User: The target is a bacterial dTTP/UTP pyrophosphatase: MQTLILASTSPRRKDILKQFGIKFKVIAPDSDEEAVKKSLKTNNPYEIANIIAYEKAKSVLPKVKKGIILGSDTIVVLKGEILGKPKNKKDAISILSKLSSNTHSVITSIALIDAQTGKSIVTYDESRIYFKKMSPAAVKKYIDENHVLDKAGAYAIQENSDPFVRKTTGSYYNIVGLPIEKLITTLKLWDRI
The starting design is a 63-residue minibinder: MNYKKLKKVAKELKKAFGLDVKVRDPNGEEIYDDEFDSDFVYLDLYDKKTKQRVAQYRIRKDQ

This is the structural model for those sequences.
Amino acid sequence: MQTLILASTSPRRKDILKQFGIKFKVIAPDSDEEAVKKSLKTNNPYEIANIIAYEKAKSVLPKVKKGIILGSDTIVVLKGEILGKPKNKKDAISILSKLSSNTHSVITSIALIDAQTGKSIVTYDESRIYFKKMSPAAVKKYIDENHVLDKAGAYAIQENSDPFVRKTTGSYYNIVGLPIEKLITTLKLWDRI
Amino acid sequence: MNYKKLKKVAKELKKAFGLDVKVRDPNGEEIYDDEFDSDFVYLDLYDKKTKQRVAQYRIRKDQ
Repeated sequence: MQTLILASTSPRRKDILKQFGIKFKVIAPDSDEEAVKKSLKTNNPYEIANIIAYEKAKSVLPKVKKGIILGSDTIVVLKGEILGKPKNKKDAISILSKLSSNTHSVITSIALIDAQTGKSIVTYDESRIYFKKMSPAAVKKYIDENHVLDKAGAYAIQENSDPFVRKTTGSYYNIVGLPIEKLITTLKLWDRI
Repeated sequence: MNYKKLKKVAKELKKAFGLDVKVRDPNGEEIYDDEFDSDFVYLDLYDKKTKQRVAQYRIRKDQ
């Protein structure tokens, strides 16, 4: 199998690949994500995540002579609205309050690009997260005890989430940041096309 | 993109996952012809019971 090149600096994505015994190299993506978001001609969350994942992988192409480049992007979607990373703790309170007592989706797109041929596949996985009611005190406690500003939706499922997550459906690893089951299936499809 | 090869892949996916599979052009229209000229195609997978799309792959042949 060709070398996998992860176009991400996310510790969570690295850890998931390591946990599943997938060998890889890291090359940090060089895409201006904010510029990509401003140029988007769609409001469809699935398309947005797909485009951002692809642009991250594409940004690594000039730095790679051979291998399969893996780009990824994770979004939190509530009732059609993408809930991004909080700007500050006040914004994190607002985001978690919206998620309280609601069901939201975590959508993680993955993009594979062959560095030599330009062949690509883009796909996504989706998990649903059912939140319990969160009191204002519980929201504040979570934000005070965890680093939430770098996380879409102001939370991480693997970080002290038991008090407010009632259940999830779909891939757990997708919620964490890389849909490893989908990636393995996609790599098998990749060999056939 | 060679549609014949994609038909074979779609058939294999249907067998492996027990799902309905459709190949679509960039406009979302289902492709029936063996020869098709497009920048990319969609491979859509559907649950047979609910008719819901459960997976979508956007596939671009080498450039």
How does it sit?

Model: All structures and outcomes here are computed, not measured. The binder's third strand pairs with a target strand, with Q56, R58 and R60 hydrogen bonding to target T123, V122 and S120. Binder Y57 packs against target I121, T123, T186 and L189. From the binder's first helix, V9 rests on target R192 and I193, and E12 forms a salt bridge with R192. In the tail, D62 and Q63 meet target T117.

User: With that as the reference, what do L6D, A55R and D62A do together?

Model: They are predicted to diminish binding. Binder L6 and A55 only graze target I193 and K182, while D62 lies against T117 and K119. The mutant has no reliable placement. Arginine near K182 could be repelled, but no single change can be blamed.

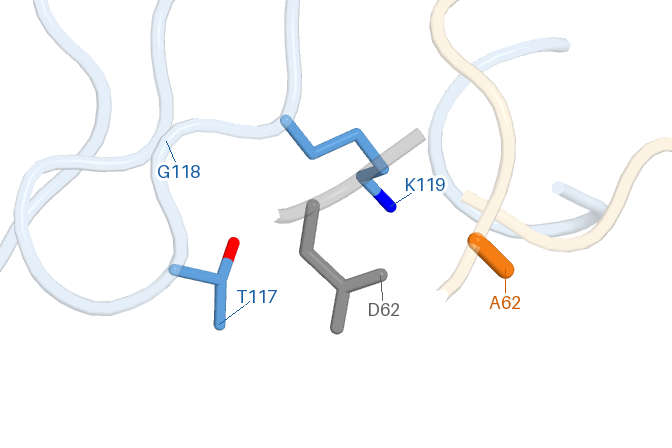
D62A, overlaid on the reference pose near target T117, G118 and K119, with the old side chain gray, the new orange and target residues blue. Dashes in these pictures mark polar contacts in a single prediction; the discussion ignores those that don't recur across predictions.

User: What about K5I with Y57F?

Model: This mutant is less likely to bind, by the model. Binder K5 brushes target R192 and I193, whereas Y57 sits centrally. Phenylalanine keeps the ring without its hydroxyl, but the pose becomes uncertain, and either change could be responsible.

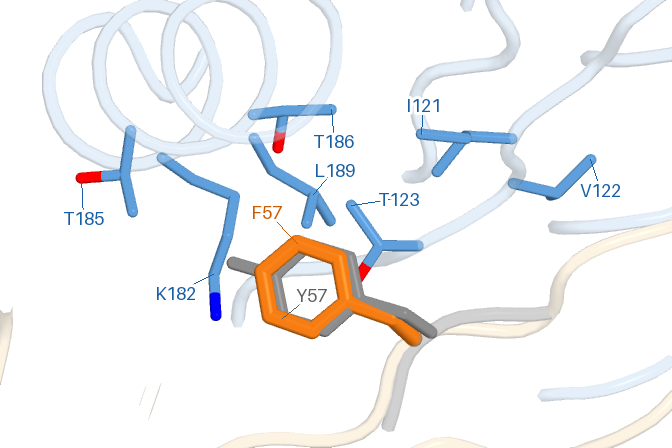
Y57F near target I121, T123, T186 and L189.

User: And L13M with Y57Q?

Model: The pair is predicted to be harmful. Binder L13 scarcely reaches target L189, while Y57 covers a largely nonpolar patch that glutamine probably suits poorly. No dependable pose emerges to check that.

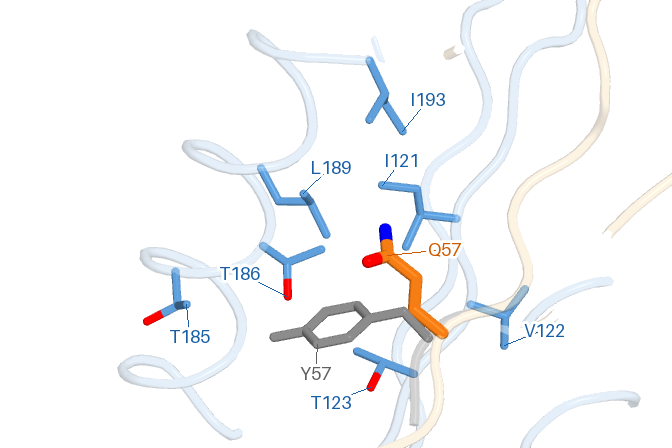
Y57Q, overlaid on the reference pose near target I121, T123, T186 and L189.

User: What does V9D do alone?

Model: It is predicted to be deleterious. Binder V9 packs on target R192 and I193, and with aspartate the model cannot settle on a pose. Burying a charge beside I193 plausibly costs more than nearby R192 repays.

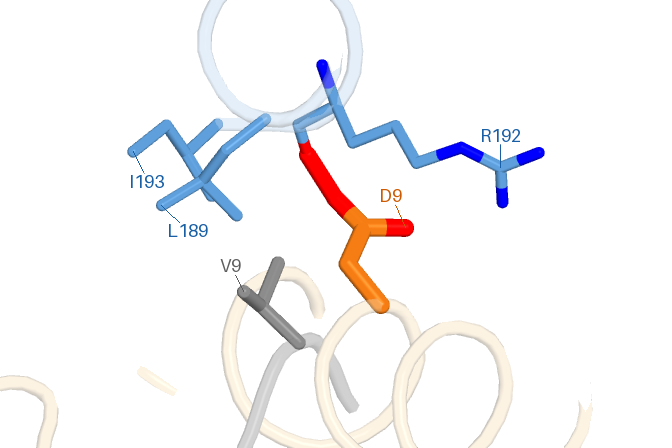
V9D near target L189, R192 and I193.

User: And E12K?

Model: Binding is predicted to diminish. Binder E12 pairs with target R192, so lysine likely turns attraction into repulsion. The mutant's placement is uncertain.

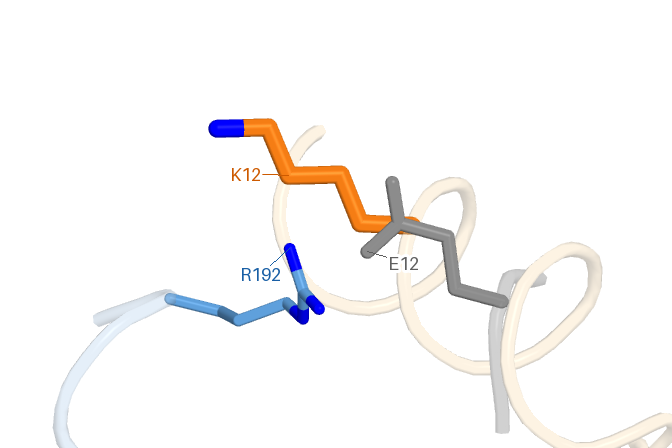
E12K near target R192.

User: How about V9P with Y57K?

Model: Together they are predicted to be harmful, and no trustworthy pose results. Proline may distort the binder helix facing target R192 and I193, while lysine replaces the ring on I121 and L189 with a charge. Either could matter.

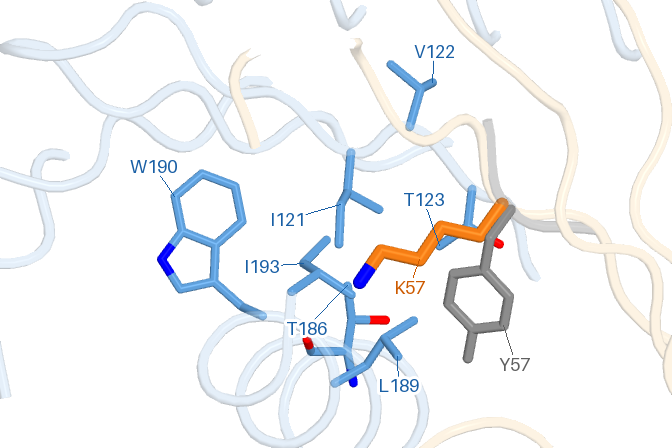
Y57K, overlaid on the reference pose near target I121, T123, T186 and L189.

User: What happens with K61G?

Model: It is predicted to boost binding greatly, and becomes the reference. Binder K61 only skims target K119. Glycine lightly touches G118 and K119, and binder Q63 now packs on G118. Removing a positive charge beside K119, or freeing the backbone to turn, may let the tail settle.

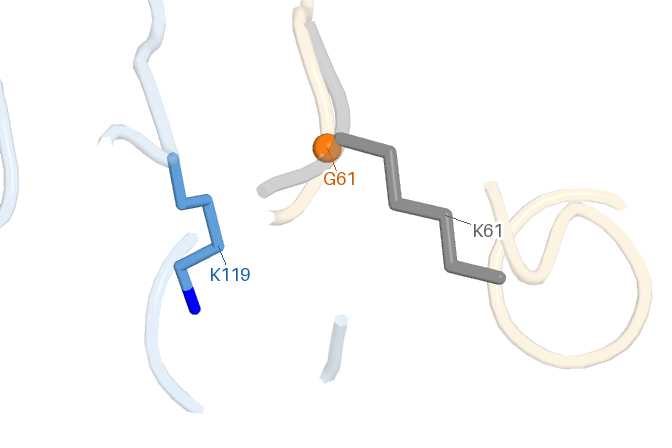
K61G near target K119.

User: And R60F?

Model: The mutant is far less likely to bind, by the model. Phenylalanine keeps the backbone hydrogen bond with target S120 and adds packing there, but binder D62 loses its hydrogen bond to T117. The ring may disturb the tail, though these contacts hardly explain so large a drop.

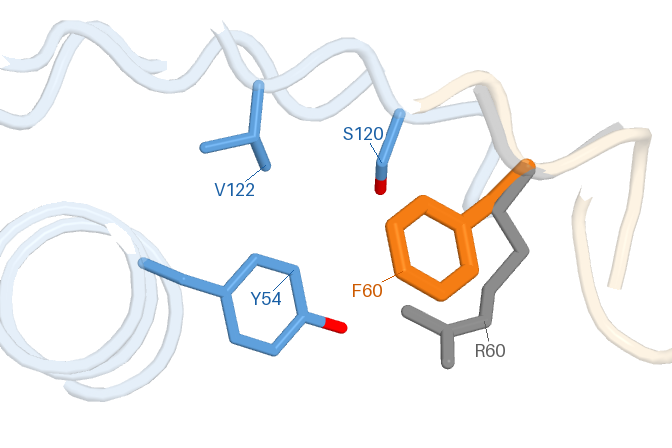
R60F near target Y54, S120 and V122.

User: What about V9I, R53V and G61Q?

Model: The set is predicted to be deleterious. Binder position 9 shifts from target R192 to I193, position 53 still grazes Y124, and Q61 brushes K119 and I193. Binder E12, F17 and R58 gain packing, but K5 leaves I193, and D62 and Q63 lose their hydrogen bonds to T117. Losing glycine may unseat the tail, though that change is not isolated.

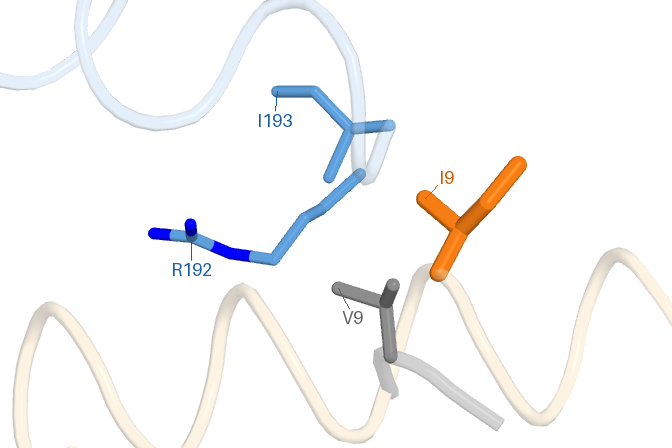
V9I near target R192 and I193, with the reference overlaid on the new pose.

User: And K5Y, V9F and R58F?

Model: These are predicted to diminish binding sharply. In the reference, binder K5 packs on target I193, V9 packs on R192, and R58 pairs with the V122 backbone. Three new rings may crowd the interface, but without a credible pose that remains a guess.

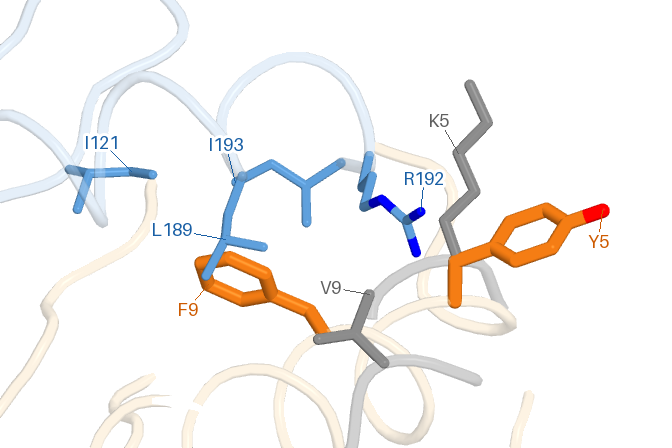
V9F and K5Y near target I121, L189, R192 and I193.

User: What do R53F and Y57F do?

Model: They are predicted to be very harmful. The binder adopts a different pose, with F53 packing on target Y124, which arginine only grazes. F57 keeps I121 and L189 but trades T123 and T186 for W190 and I193. A ring without its hydroxyl may favor greasier surroundings, or F53 may drive the shift.

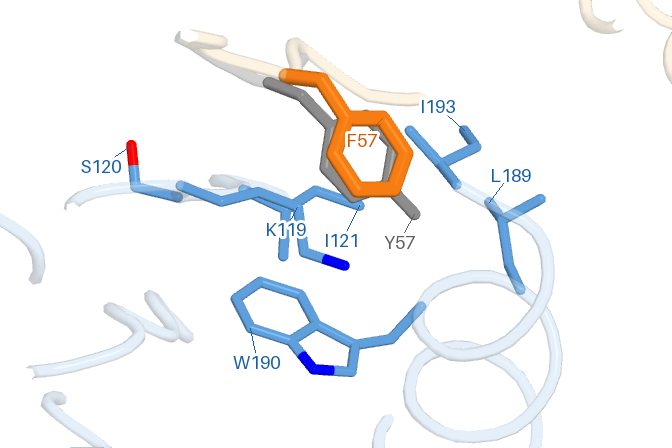
Y57F near target I121, L189, W190 and I193, with the reference overlaid on the new pose.

User: How about A16T, A55N and D62P?

Model: The trio is predicted to be beneficial, and is carried forward. Where binder A55 barely reaches target K182, N55 hydrogen bonds to T123, K182 and the Y124 backbone, and packs on Y124. Its amide, both donor and acceptor, seems suited to this polar spot. Binder T16 brushes T185, and P62 gives up T117 to rest on K119.

Elsewhere, binder L13 and F17 gain packing on L189 and T185, and Y57 hydrogen bonds to K182, while K5, Y57 and I59 lose packing on I193, T186 and I121, respectively. The credit cannot be divided among the changes.

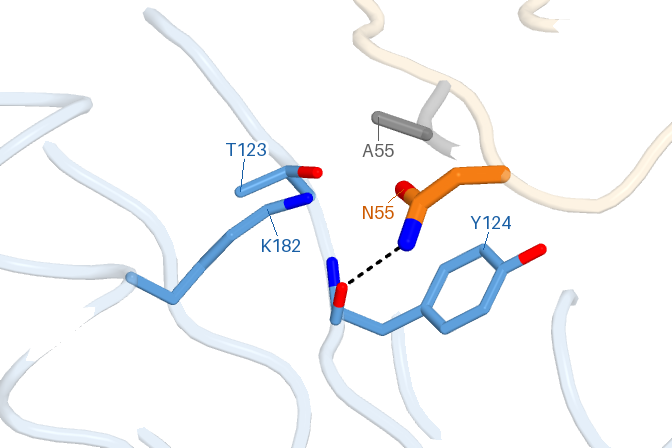
A55N near target T123, Y124 and K182.

User: And N55Q?

Model: A steep loss of binding is predicted. Glutamine keeps the same hydrogen bond partners but packs on target K182 instead of Y124. Binder Y57 loses its bond to K182, and L13 and F17 lose their packing, although contacts with target T186 and I121 return. The extra methylene probably nudges the binder out of its fit.

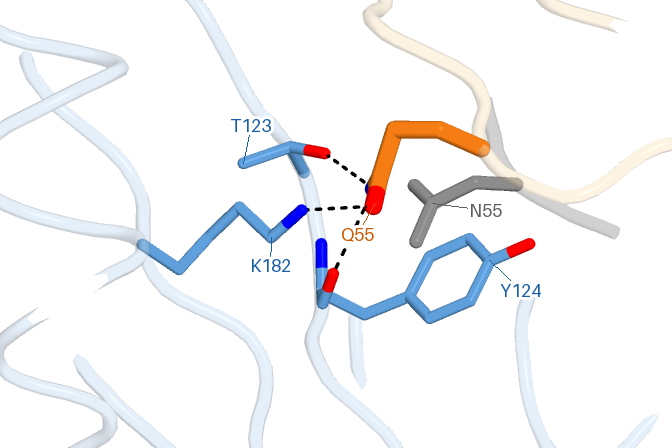
N55Q near target T123, Y124 and K182.

User: What about K5D with F17Y?

Model: This mutant is more likely to bind, by the model, and becomes the reference. Binder K5 skims target R192 and I193, and D5 skims only R192, whose charge may favor aspartate. Binder Y17 packs on T185 as phenylalanine does, while Y57 regains T186 and I59 regains I121. Neither change is tested alone.

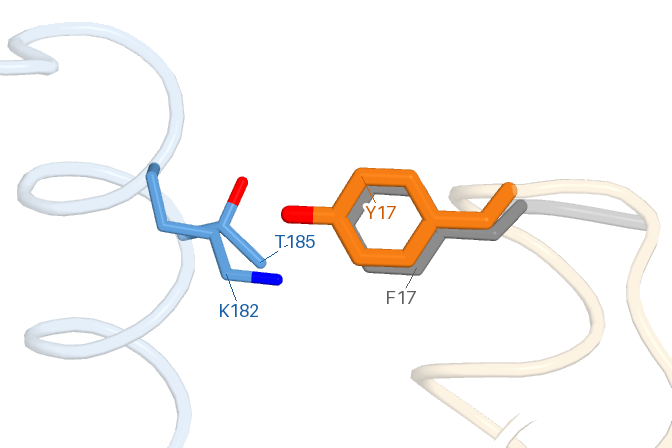
F17Y near target K182 and T185.

User: And Y57F with R60K?

Model: The pair is predicted to be strongly deleterious, leaving no convincing pose. Phenylalanine lacks the hydroxyl for binder Y57's hydrogen bond to target K182. Lysine could in principle keep R60's backbone bond with S120, but its share of the loss is unknown.

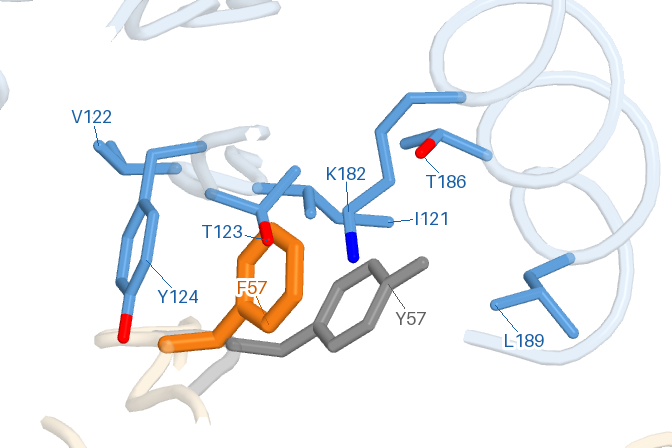
Y57F, overlaid on the reference pose near target I121, T123, K182, T186 and L189.

User: Which design comes out best?

Model: The one carrying K5D, A16T, F17Y, A55N, K61G and D62P: MNYKDLKKVAKELKKTYGLDVKVRDPNGEEIYDDEFDSDFVYLDLYDKKTKQRVNQYRIRGPQ
By the model, it is far more likely to bind than the start, and its interface is confidently placed.

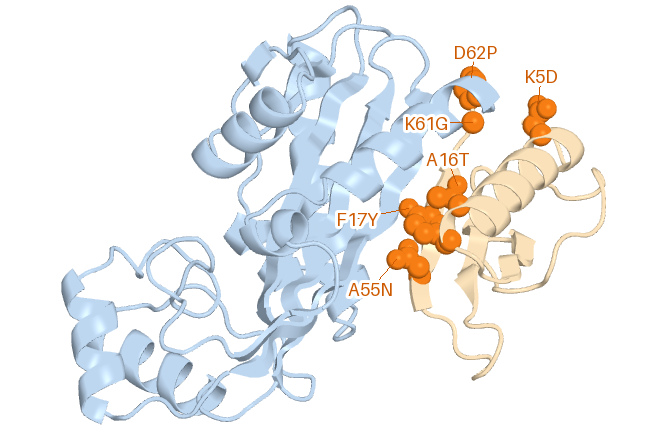
The final complex, with the target pale blue, the binder pale orange and side chains that differ from the start as orange spheres.

User: What does this target want from a binder?

Model: The predictions favor a strand, binder positions 56 to 60, paired with target S120 to T123. Tyrosine suits position 57, covering I121, T186 and L189 while hydrogen bonding to K182. Every mutant replacing it fares worse, though each carries another change. Position 55 favors asparagine's short amide, and I59 supplies nonpolar packing on I121 and I193.

On the binder's helix, they favor compact, nonpolar V9 and L13 against target L189, an aromatic ring at 17 on T185, and acidic residues at 12 and perhaps 5. In the tail, they favor glycine at 61, with Q63 reaching target T117 and G118.

The changes to avoid, each predicted to be harmful alone, are aspartate at 9, lysine at 12, glutamine at 55 and phenylalanine at 60.